Client: The target is a DUF2203 domain-containing protein from unclassified Candidatus Peregrinibacteria.

Its sequence is: MGKTFTLEEANRSLVFVAPVVKEIQTLWMELMTFKVNPTAEEFERYSRERTVREKLDRLKVCNGELAQVGCMLRDPIEGIVDFPSVHQEQEVFLCWRMGEEQADFWHPVEEGYDAHRVMV

The starting nanobody, numbered sequentially along the chain, is: EVQLVESGGGLVQPGGSLRLSCAASGFSVMSYPIAWFRQAPGKEREGVSGISTIVDETYYADSVKGRFTISSDNAKNTVYLQMNSLRPEDTAVYYCARLSWLFVEGLRPRYAAYWGKGTLVTVSS

The predicted pose of the binder on its target:
């Protein structure tokens, strides 16, 4: 865990993070609705594959922007982001969901590899 | 509540087969990438296979390519891992996970937001 955030730092970053997450949500939903017609001509299949790749490339850029901030996307549909933080001398995540005014503290249920969340 | 429940583990001889199931609830397996990880005693958890119905992609670690097949039954909201030609080195606890990252390739444990409790697979004579 590299950079850690205070509550104030995480909340200030939302001016940048929220628009990025919104774009991720939009791209994710577009990908989910994209269909392949089984009888489509080869050109049409290639064009659709190209479009999917372009959206994935844009998502990769968006993920890079979040990584630059130092936060982690937890749910691309609900727009949930975690910020590494320290609370009561323990490593925790501040959790923010699209539409919420501010992030809140939470703790992992178990240390190490498990990313379960427990609200504080 | 997001839940992932693995089943299908057991003891099998080398060269045998098992099918693992991951039953999901609280979300649709069509909306998020789902992956299998495994952890052998004394080793780190490693990515095995992943599936994203979002872009119709599957991923396999090199060590399992050609032997394991991942699939989904969207009506049952369940992901399967068919394991053929099993070897002693496949012995591990197998975990199902919902990934929060946008791509299934390069499966790393930190990309998993939710985990099942695991099912043990033992490959031994």
């Amino acid at each position: 865990m590299g950079k850690t955030f205070t509550l104030e730092e995480a909340n200030r970053s939302l001016v940048f993070v929220a628009p990025v997450v919104k774009e991720i949500q939009t791209l994710w939903m577009e990908l989910m609705t994209f269909k392949v017609n089984p009888t489509a001509e080869e050109f049409e299949r290639y064009s659709r594959e190209r479009t999917v790749r372009e959206k994935l490339d844009r998502l990769k850029v968006c993920n890079g922007e979040l990584a630059q901030v130092g936060c982690m996307l937890r749910d691309p549909i609900e727009g949930i982001v975690d910020f590494p933080s320290v609370h009561q001398e323990q490593e925790v995540f501040l959790c923010w969901r699209m539409g919420e005014e501010q992030a809140d503290f939470w703790h992992p249920v178990e240390e190490g590899y498990d990313a379960h969340r427990v609200m504080v | 509540e997001v839940q992932l429940v693995e089943s299908g583990g057991g003891l099998v001889q080398p060269g045998g087969s098992l099918r693992l199931s991951c039953a999901a609830s609280g979300f649709s397996v069509m909306s998020y990438p789902i992956a299998w990880f495994r952890q052998a005693p004394g080793k780190e958890r490693e990515g095995v296979s992943g599936i994203s119905t979002i872009v119709d992609e599957t991923y396999y670690a090199d060590s399992v390519k050609g032997r394991f097949t991942i699939s989904s039954d969207n009506a049952k909201n369940t992901v399967y891992l068919q394991m053929n030609s099993l070897r002693p080195e496949d012995t591990a606890v197998y975990y199902c996970a919902r990934l929060s990252w946008l791509f299934v390739e390069g499966l790393r444990p930190r990309y998993a937001a939710y985990w099942g409790k695991g099912t043990l697979v033992t490959v031994s004579s």

Consultant: All structures and outcomes here are a model's predictions, plausible but not confirmed by measurement.

Client: What does Ser100→Asp/Leu102→Thr do in the binder's CDR3?

Consultant: Computed binding goes down sharply. In the starting design, our reference, Ser100 hydrogen-bonds to the backbone of target Leu73, and Leu102 rests against target Trp28 and Leu59. The variant cannot be placed reliably. An acid near target Asp75 and a polar group on a greasy patch could both hurt.

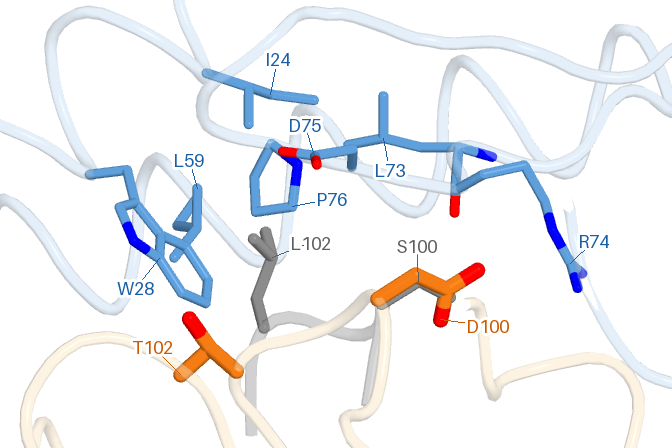
Ser100→Asp/Leu102→Thr is shown near target Trp28, Leu59, Leu73 and Asp75, with old side chains gray, new ones orange and target residues blue. Dashes in these pictures mark polar contacts in a single prediction; some don't hold up in repeat predictions, and the text doesn't count them.

Client: And Ile54→Val, in CDR2?

Consultant: Computed binding holds level, so the reference stays. Valine, one carbon smaller, still covers target Trp28, Leu31 and Met32. Changes elsewhere may cancel: binder Asp56 gains a salt bridge to target Lys35, for instance, while binder Ser100 loses its hydrogen bond.

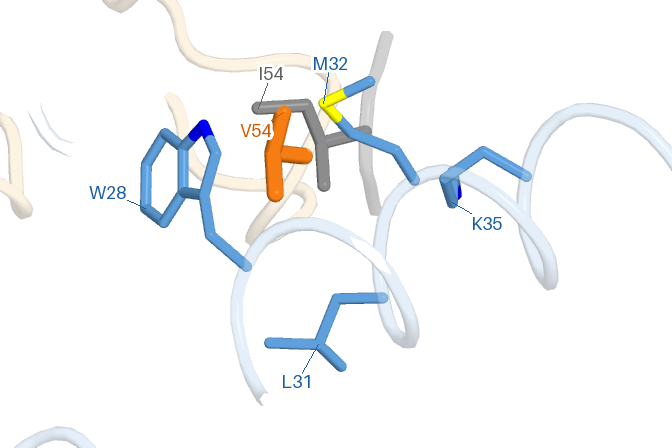
Ile54→Val is shown with target Trp28, Leu31, Met32 and Lys35.

Client: What about Tyr32→Asn/Leu102→Phe?

Consultant: Computed binding goes far down. Tyr32, in CDR1, hydrogen-bonds to target Asp75 and lies across it, Pro76 and Ile77. Asparagine may be too small to cover that stretch, or phenylalanine too bulky beside target Trp28. The variant has no dependable pose to settle it.

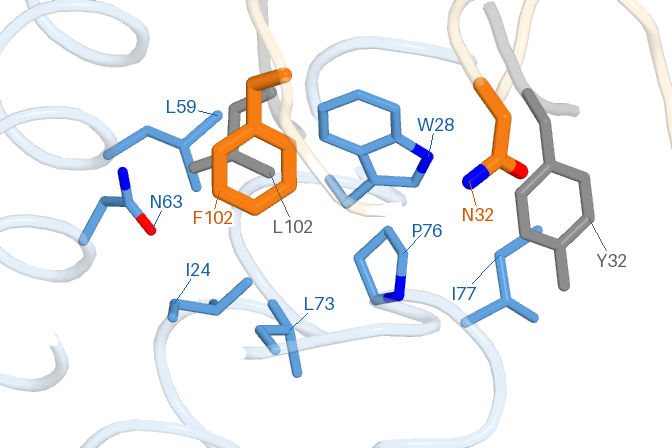
Tyr32→Asn/Leu102→Phe appears with target Trp28, Leu59, Pro76 and Ile77.

Client: How does Tyr32→Asp fare alone?

Consultant: It takes computed binding down, and the placement becomes uncertain. Aspartate gives up the ring and would bring a negative charge toward target Asp75, so both lost packing and repulsion are plausible causes.

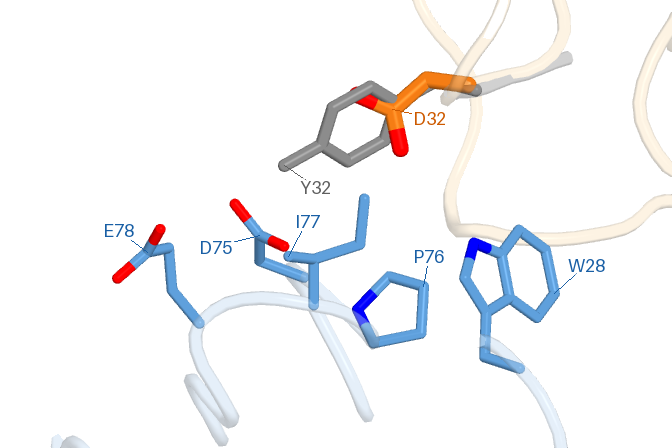
Tyr32→Asp is overlaid on the reference pose near target Asp75, Pro76 and Ile77.

Client: What happens with Ile54→Trp?

Consultant: Computed binding drops steeply. Isoleucine and valine both fit against the target helix bearing Trp28, Leu31 and Met32, whereas tryptophan yields no convincing complex. Its double ring probably needs more room than this spot offers.

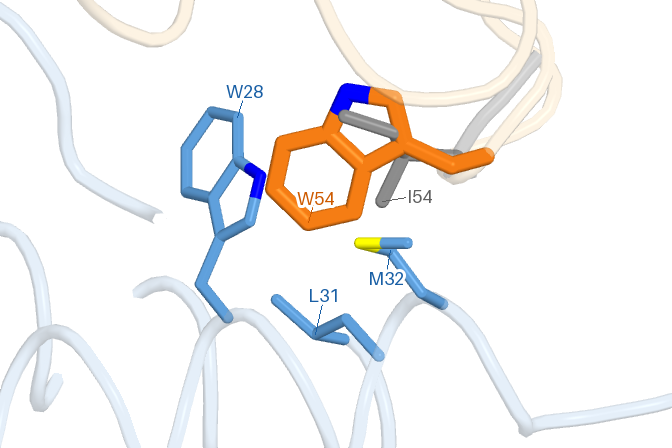
Ile54→Trp is overlaid on the reference pose beside target Trp28, Leu31 and Met32.

Client: And Ser31→Glu, in CDR1?

Consultant: There is no real change in computed binding. The backbone hydrogen bond with target Trp28 survives, and the longer side chain reaches target Met32 and Ile77. Binder Phe103 meanwhile leaves target Leu56 and Lys60, perhaps offsetting that gain. Serine stays.

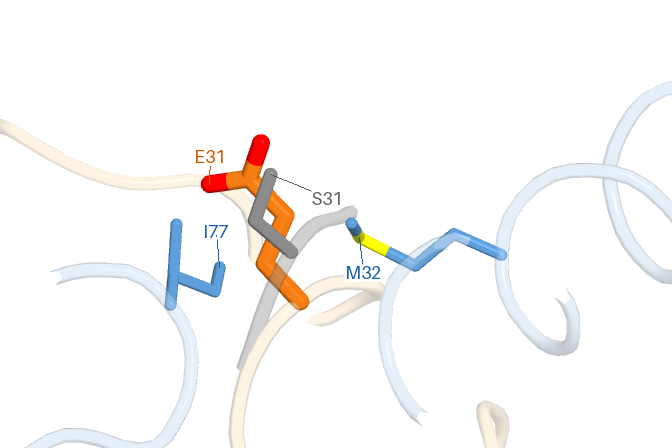
Ser31→Glu is drawn with target Met32 and Ile77.

Client: What comes of Arg98→Met/Ser100→Gln, in CDR3?

Consultant: Computed binding goes down a long way, with no trustworthy pose. Neutral methionine cannot replace the salt bridge from Arg98 to target Asp75, and glutamine may crowd the target strand at Leu73 and Arg74, where serine fits. Either could be responsible.

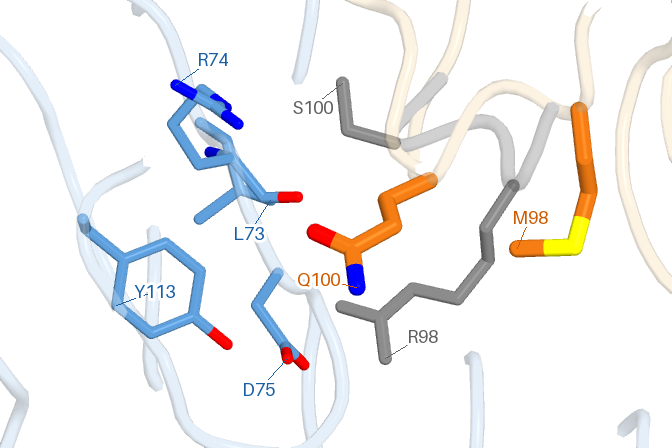
Arg98→Met/Ser100→Gln is shown beside target Leu73, Arg74 and Asp75.

Client: How about Ile54→Thr/Phe103→Asn?

Consultant: That pair sends computed binding sharply down. Ile54 covers a hydrophobic patch, and Phe103, in CDR3, leans on target Leu56 and Lys60. Smaller polar side chains presumably suit those surfaces poorly, though the variant's own contacts are too uncertain to read.

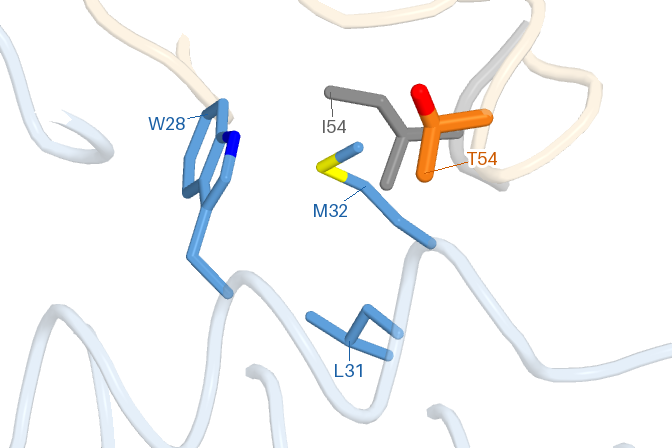
Ile54→Thr is overlaid on the reference pose with target Trp28, Leu31 and Met32.

Client: What does Thr53→Gln/Trp101→Phe give?

Consultant: Computed binding goes up, and this becomes the reference. In CDR2, Thr53 has no lasting contact, whereas Gln53 makes a backbone hydrogen bond with target Lys35. In CDR3, Phe101 keeps tryptophan's contact with target Asn63 and adds Leu73, suggesting that the smaller ring settles in better. Neither substitution can take the credit alone.

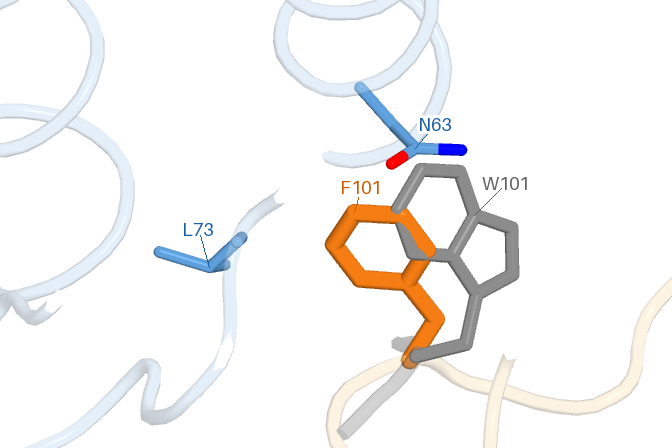
Trp101→Phe appears with target Asn63 and Leu73.

Client: From there, what about Phe101→Pro/Val104→Asp?

Consultant: Down goes computed binding, and the nanobody shifts. Proline touches target Trp28, Leu73 and Pro76 but gives up Asn63, while binder Pro33 comes off target Trp28. Position 104 has no stable contact before or after. Proline's rigidity or the added charge may reshape CDR3.

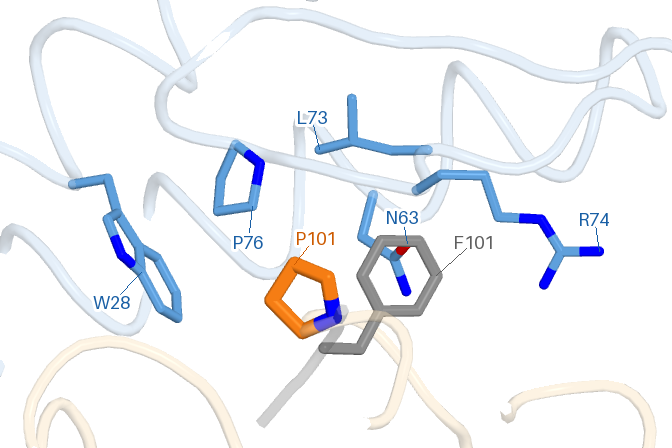
Phe101→Pro is drawn among target Trp28, Asn63, Leu73 and Pro76.

Client: And Pro33→Thr/Arg98→Ala?

Consultant: Computed binding falls heavily, and no reliable arrangement emerges. Alanine cannot pair with target Asp75, and threonine replaces the CDR1 proline ring resting on target Trp28. The lost salt bridge is again a suspect, but this step does not isolate it.

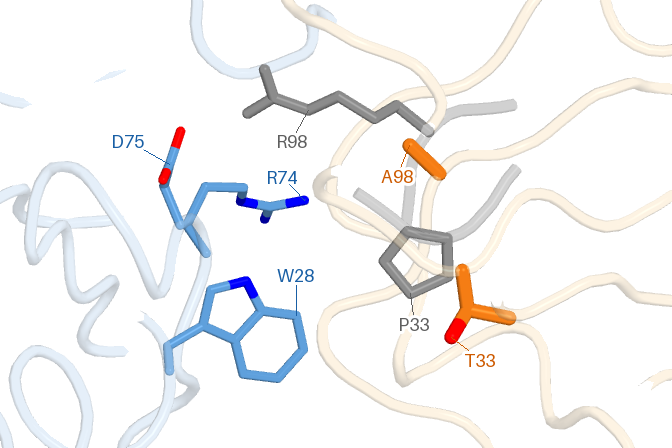
Pro33→Thr/Arg98→Ala is shown with target Trp28, Arg74 and Asp75.

Client: What is the effect of Tyr32→His/Arg98→Tyr?

Consultant: Computed binding goes down by a wide margin. In a shifted pose, His32 only grazes target Asp75, Pro76 and Ile77, and Tyr98 hardly reaches target Arg74 and Asp75. That aspartate loses both its hydrogen bond and its salt bridge, which likely explains much of the drop.

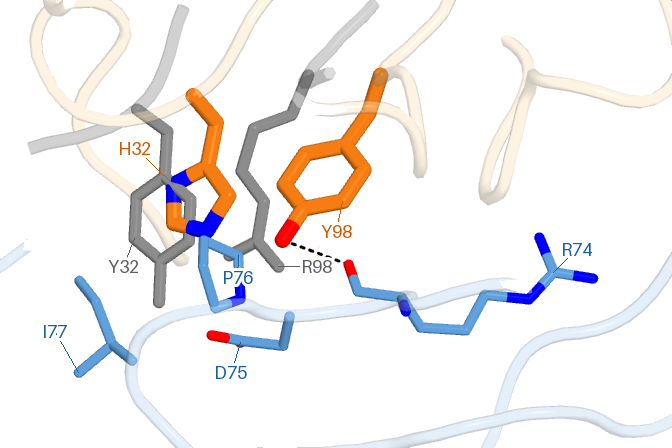
Tyr32→His/Arg98→Tyr appears beside target Arg74, Asp75, Pro76 and Ile77.

Client: How does Pro33→Ile/Gln53→Glu do?

Consultant: It brings computed binding down. Glu53 keeps the backbone hydrogen bond with target Lys35, but Ile33 does not take over proline's contact with target Trp28. The binder moves, and its Phe101 leaves target Leu73. Proline's shape may matter more here than hydrophobicity, although the new charge could also contribute.

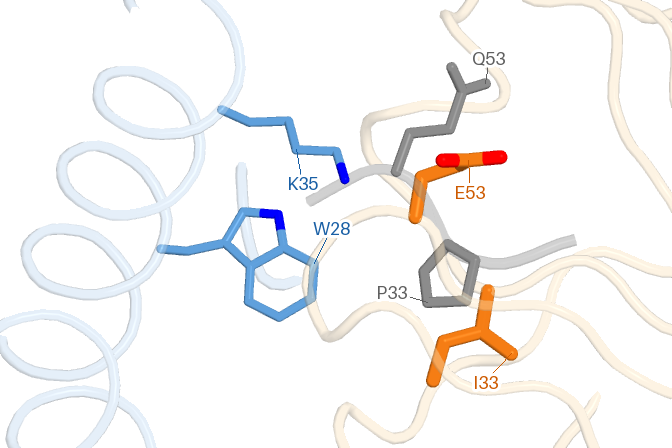
Pro33→Ile/Gln53→Glu is drawn with target Trp28 and Lys35.

Client: What about Ser100→Gly?

Consultant: With glycine, computed binding goes up, making this the reference. Serine's hydrogen bond to target Leu73 disappears, and glycine only brushes that strand. However, neighbouring Phe101 now reaches target Trp28 and Leu59, and binder Asp56 pairs with target Lys35. Removing the side chain probably lets the loop seat its ring more deeply, which can be worth more than a hydrogen bond.

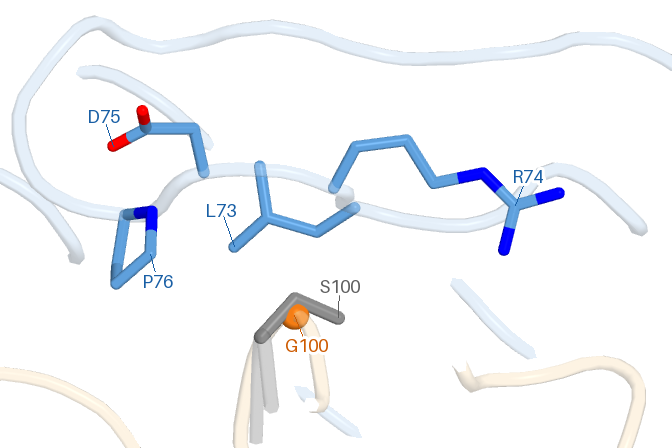
Ser100→Gly is shown along target Leu73, Arg74, Asp75 and Pro76.

Client: And Met30→Ser, in CDR1?

Consultant: Computed binding is essentially unchanged, so methionine remains. Met30 skims target Lys35 and Val36, while serine hydrogen-bonds to Lys35. That lysine loses its links to binder Gln53 and Asp56, so it seems simply to trade partners.

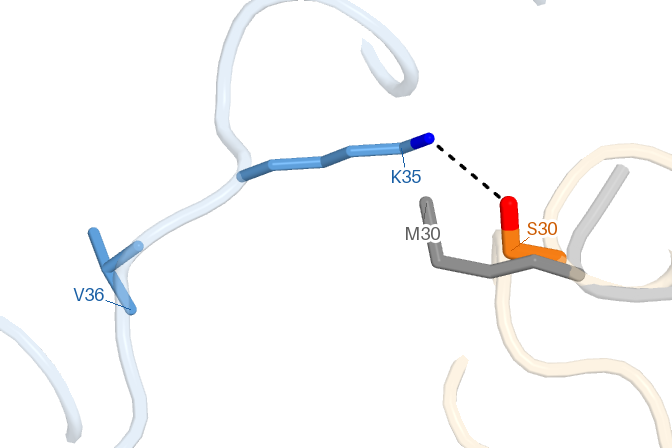
Met30→Ser appears with target Lys35 and Val36.

Client: What happens with Ile54→Val/Arg110→Ala?

Consultant: Computed binding goes up, and both substitutions join the reference. Val54 retains target Trp28, Leu31 and Met32, and Ala110, in CDR3, retains the backbone hydrogen bond with target Arg74. Binder Asp56 switches from target Lys35 to Arg48, binder Gln53 lets go of Lys35, and binder Ser31 gains target Met32. Since valine alone is neutral in the starting design, removing a positive charge near target Arg74 may be what helps, but the different background leaves that open.

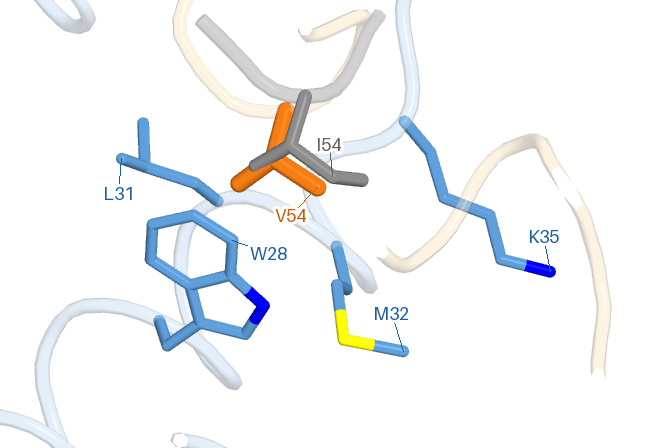
Ile54→Val is drawn beside target Trp28, Leu31, Met32 and Lys35.

Client: And Ser31→His?

Consultant: Computed binding stays about where it is, and the reference stands. Histidine makes the same backbone hydrogen bond with target Trp28 and the same contact with Met32. As with glutamate, a larger side chain appears to add little.

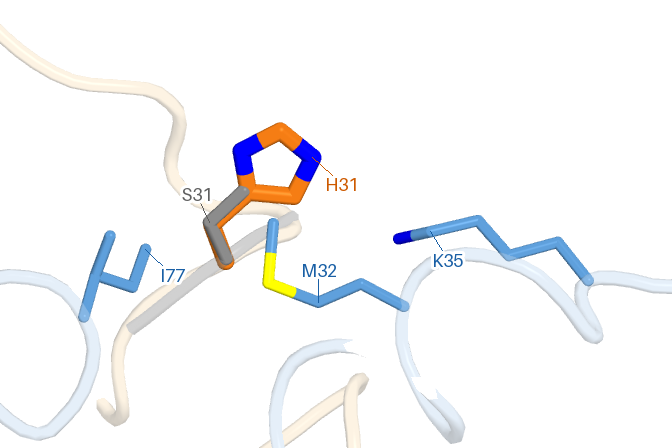
Ser31→His is shown near target Met32, Lys35 and Ile77.

Client: Which design comes out best overall?

Consultant: The one carrying Thr53→Gln/Ile54→Val/Ser100→Gly/Trp101→Phe/Arg110→Ala. Its computed binding is far above that of the start, and its interface is predicted with confidence.

Its sequence is: EVQLVESGGGLVQPGGSLRLSCAASGFSVMSYPIAWFRQAPGKEREGVSGISQVVDETYYADSVKGRFTISSDNAKNTVYLQMNSLRPEDTAVYYCARLGFLFVEGLRPAYAAYWGKGTLVTVSS

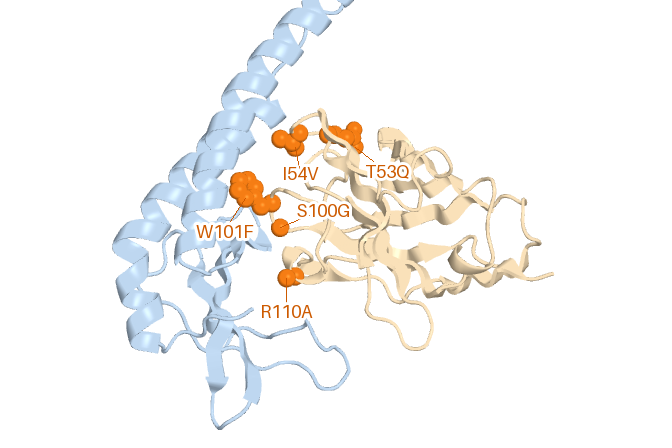
The whole final complex is shown with the target pale blue, the binder pale orange and the side chains that differ from the start as orange spheres.

Client: So what does this target want from a binder?

Consultant: The predictions favor well-fitted hydrophobic side chains around target Trp28: proline at binder position 33, valine or isoleucine at 54, and phenylalanine at 101. With glycine at 100, that phenylalanine ends up among target Ile24, Trp28, Leu59, Asn63 and Leu73, while binder Leu102 lies along the target helix from Leu56 to Asn63.

They also favor keeping binder Tyr32 and Arg98 on target Asp75, although Arg98 is never changed alone. Binder Ala110 and Ala112 make backbone hydrogen bonds with target Arg74, and binder Asp56 pairs with target Arg48. Binder positions 30 and 31 tolerate the substitutions tried.

On the binder, they argue against tryptophan at 54 and aspartate at 32. Less directly, because the evidence comes from paired substitutions, they disfavor larger side chains at 100, proline at 101, replacing Pro33 or Arg98, and polar residues at 54, 102 or 103.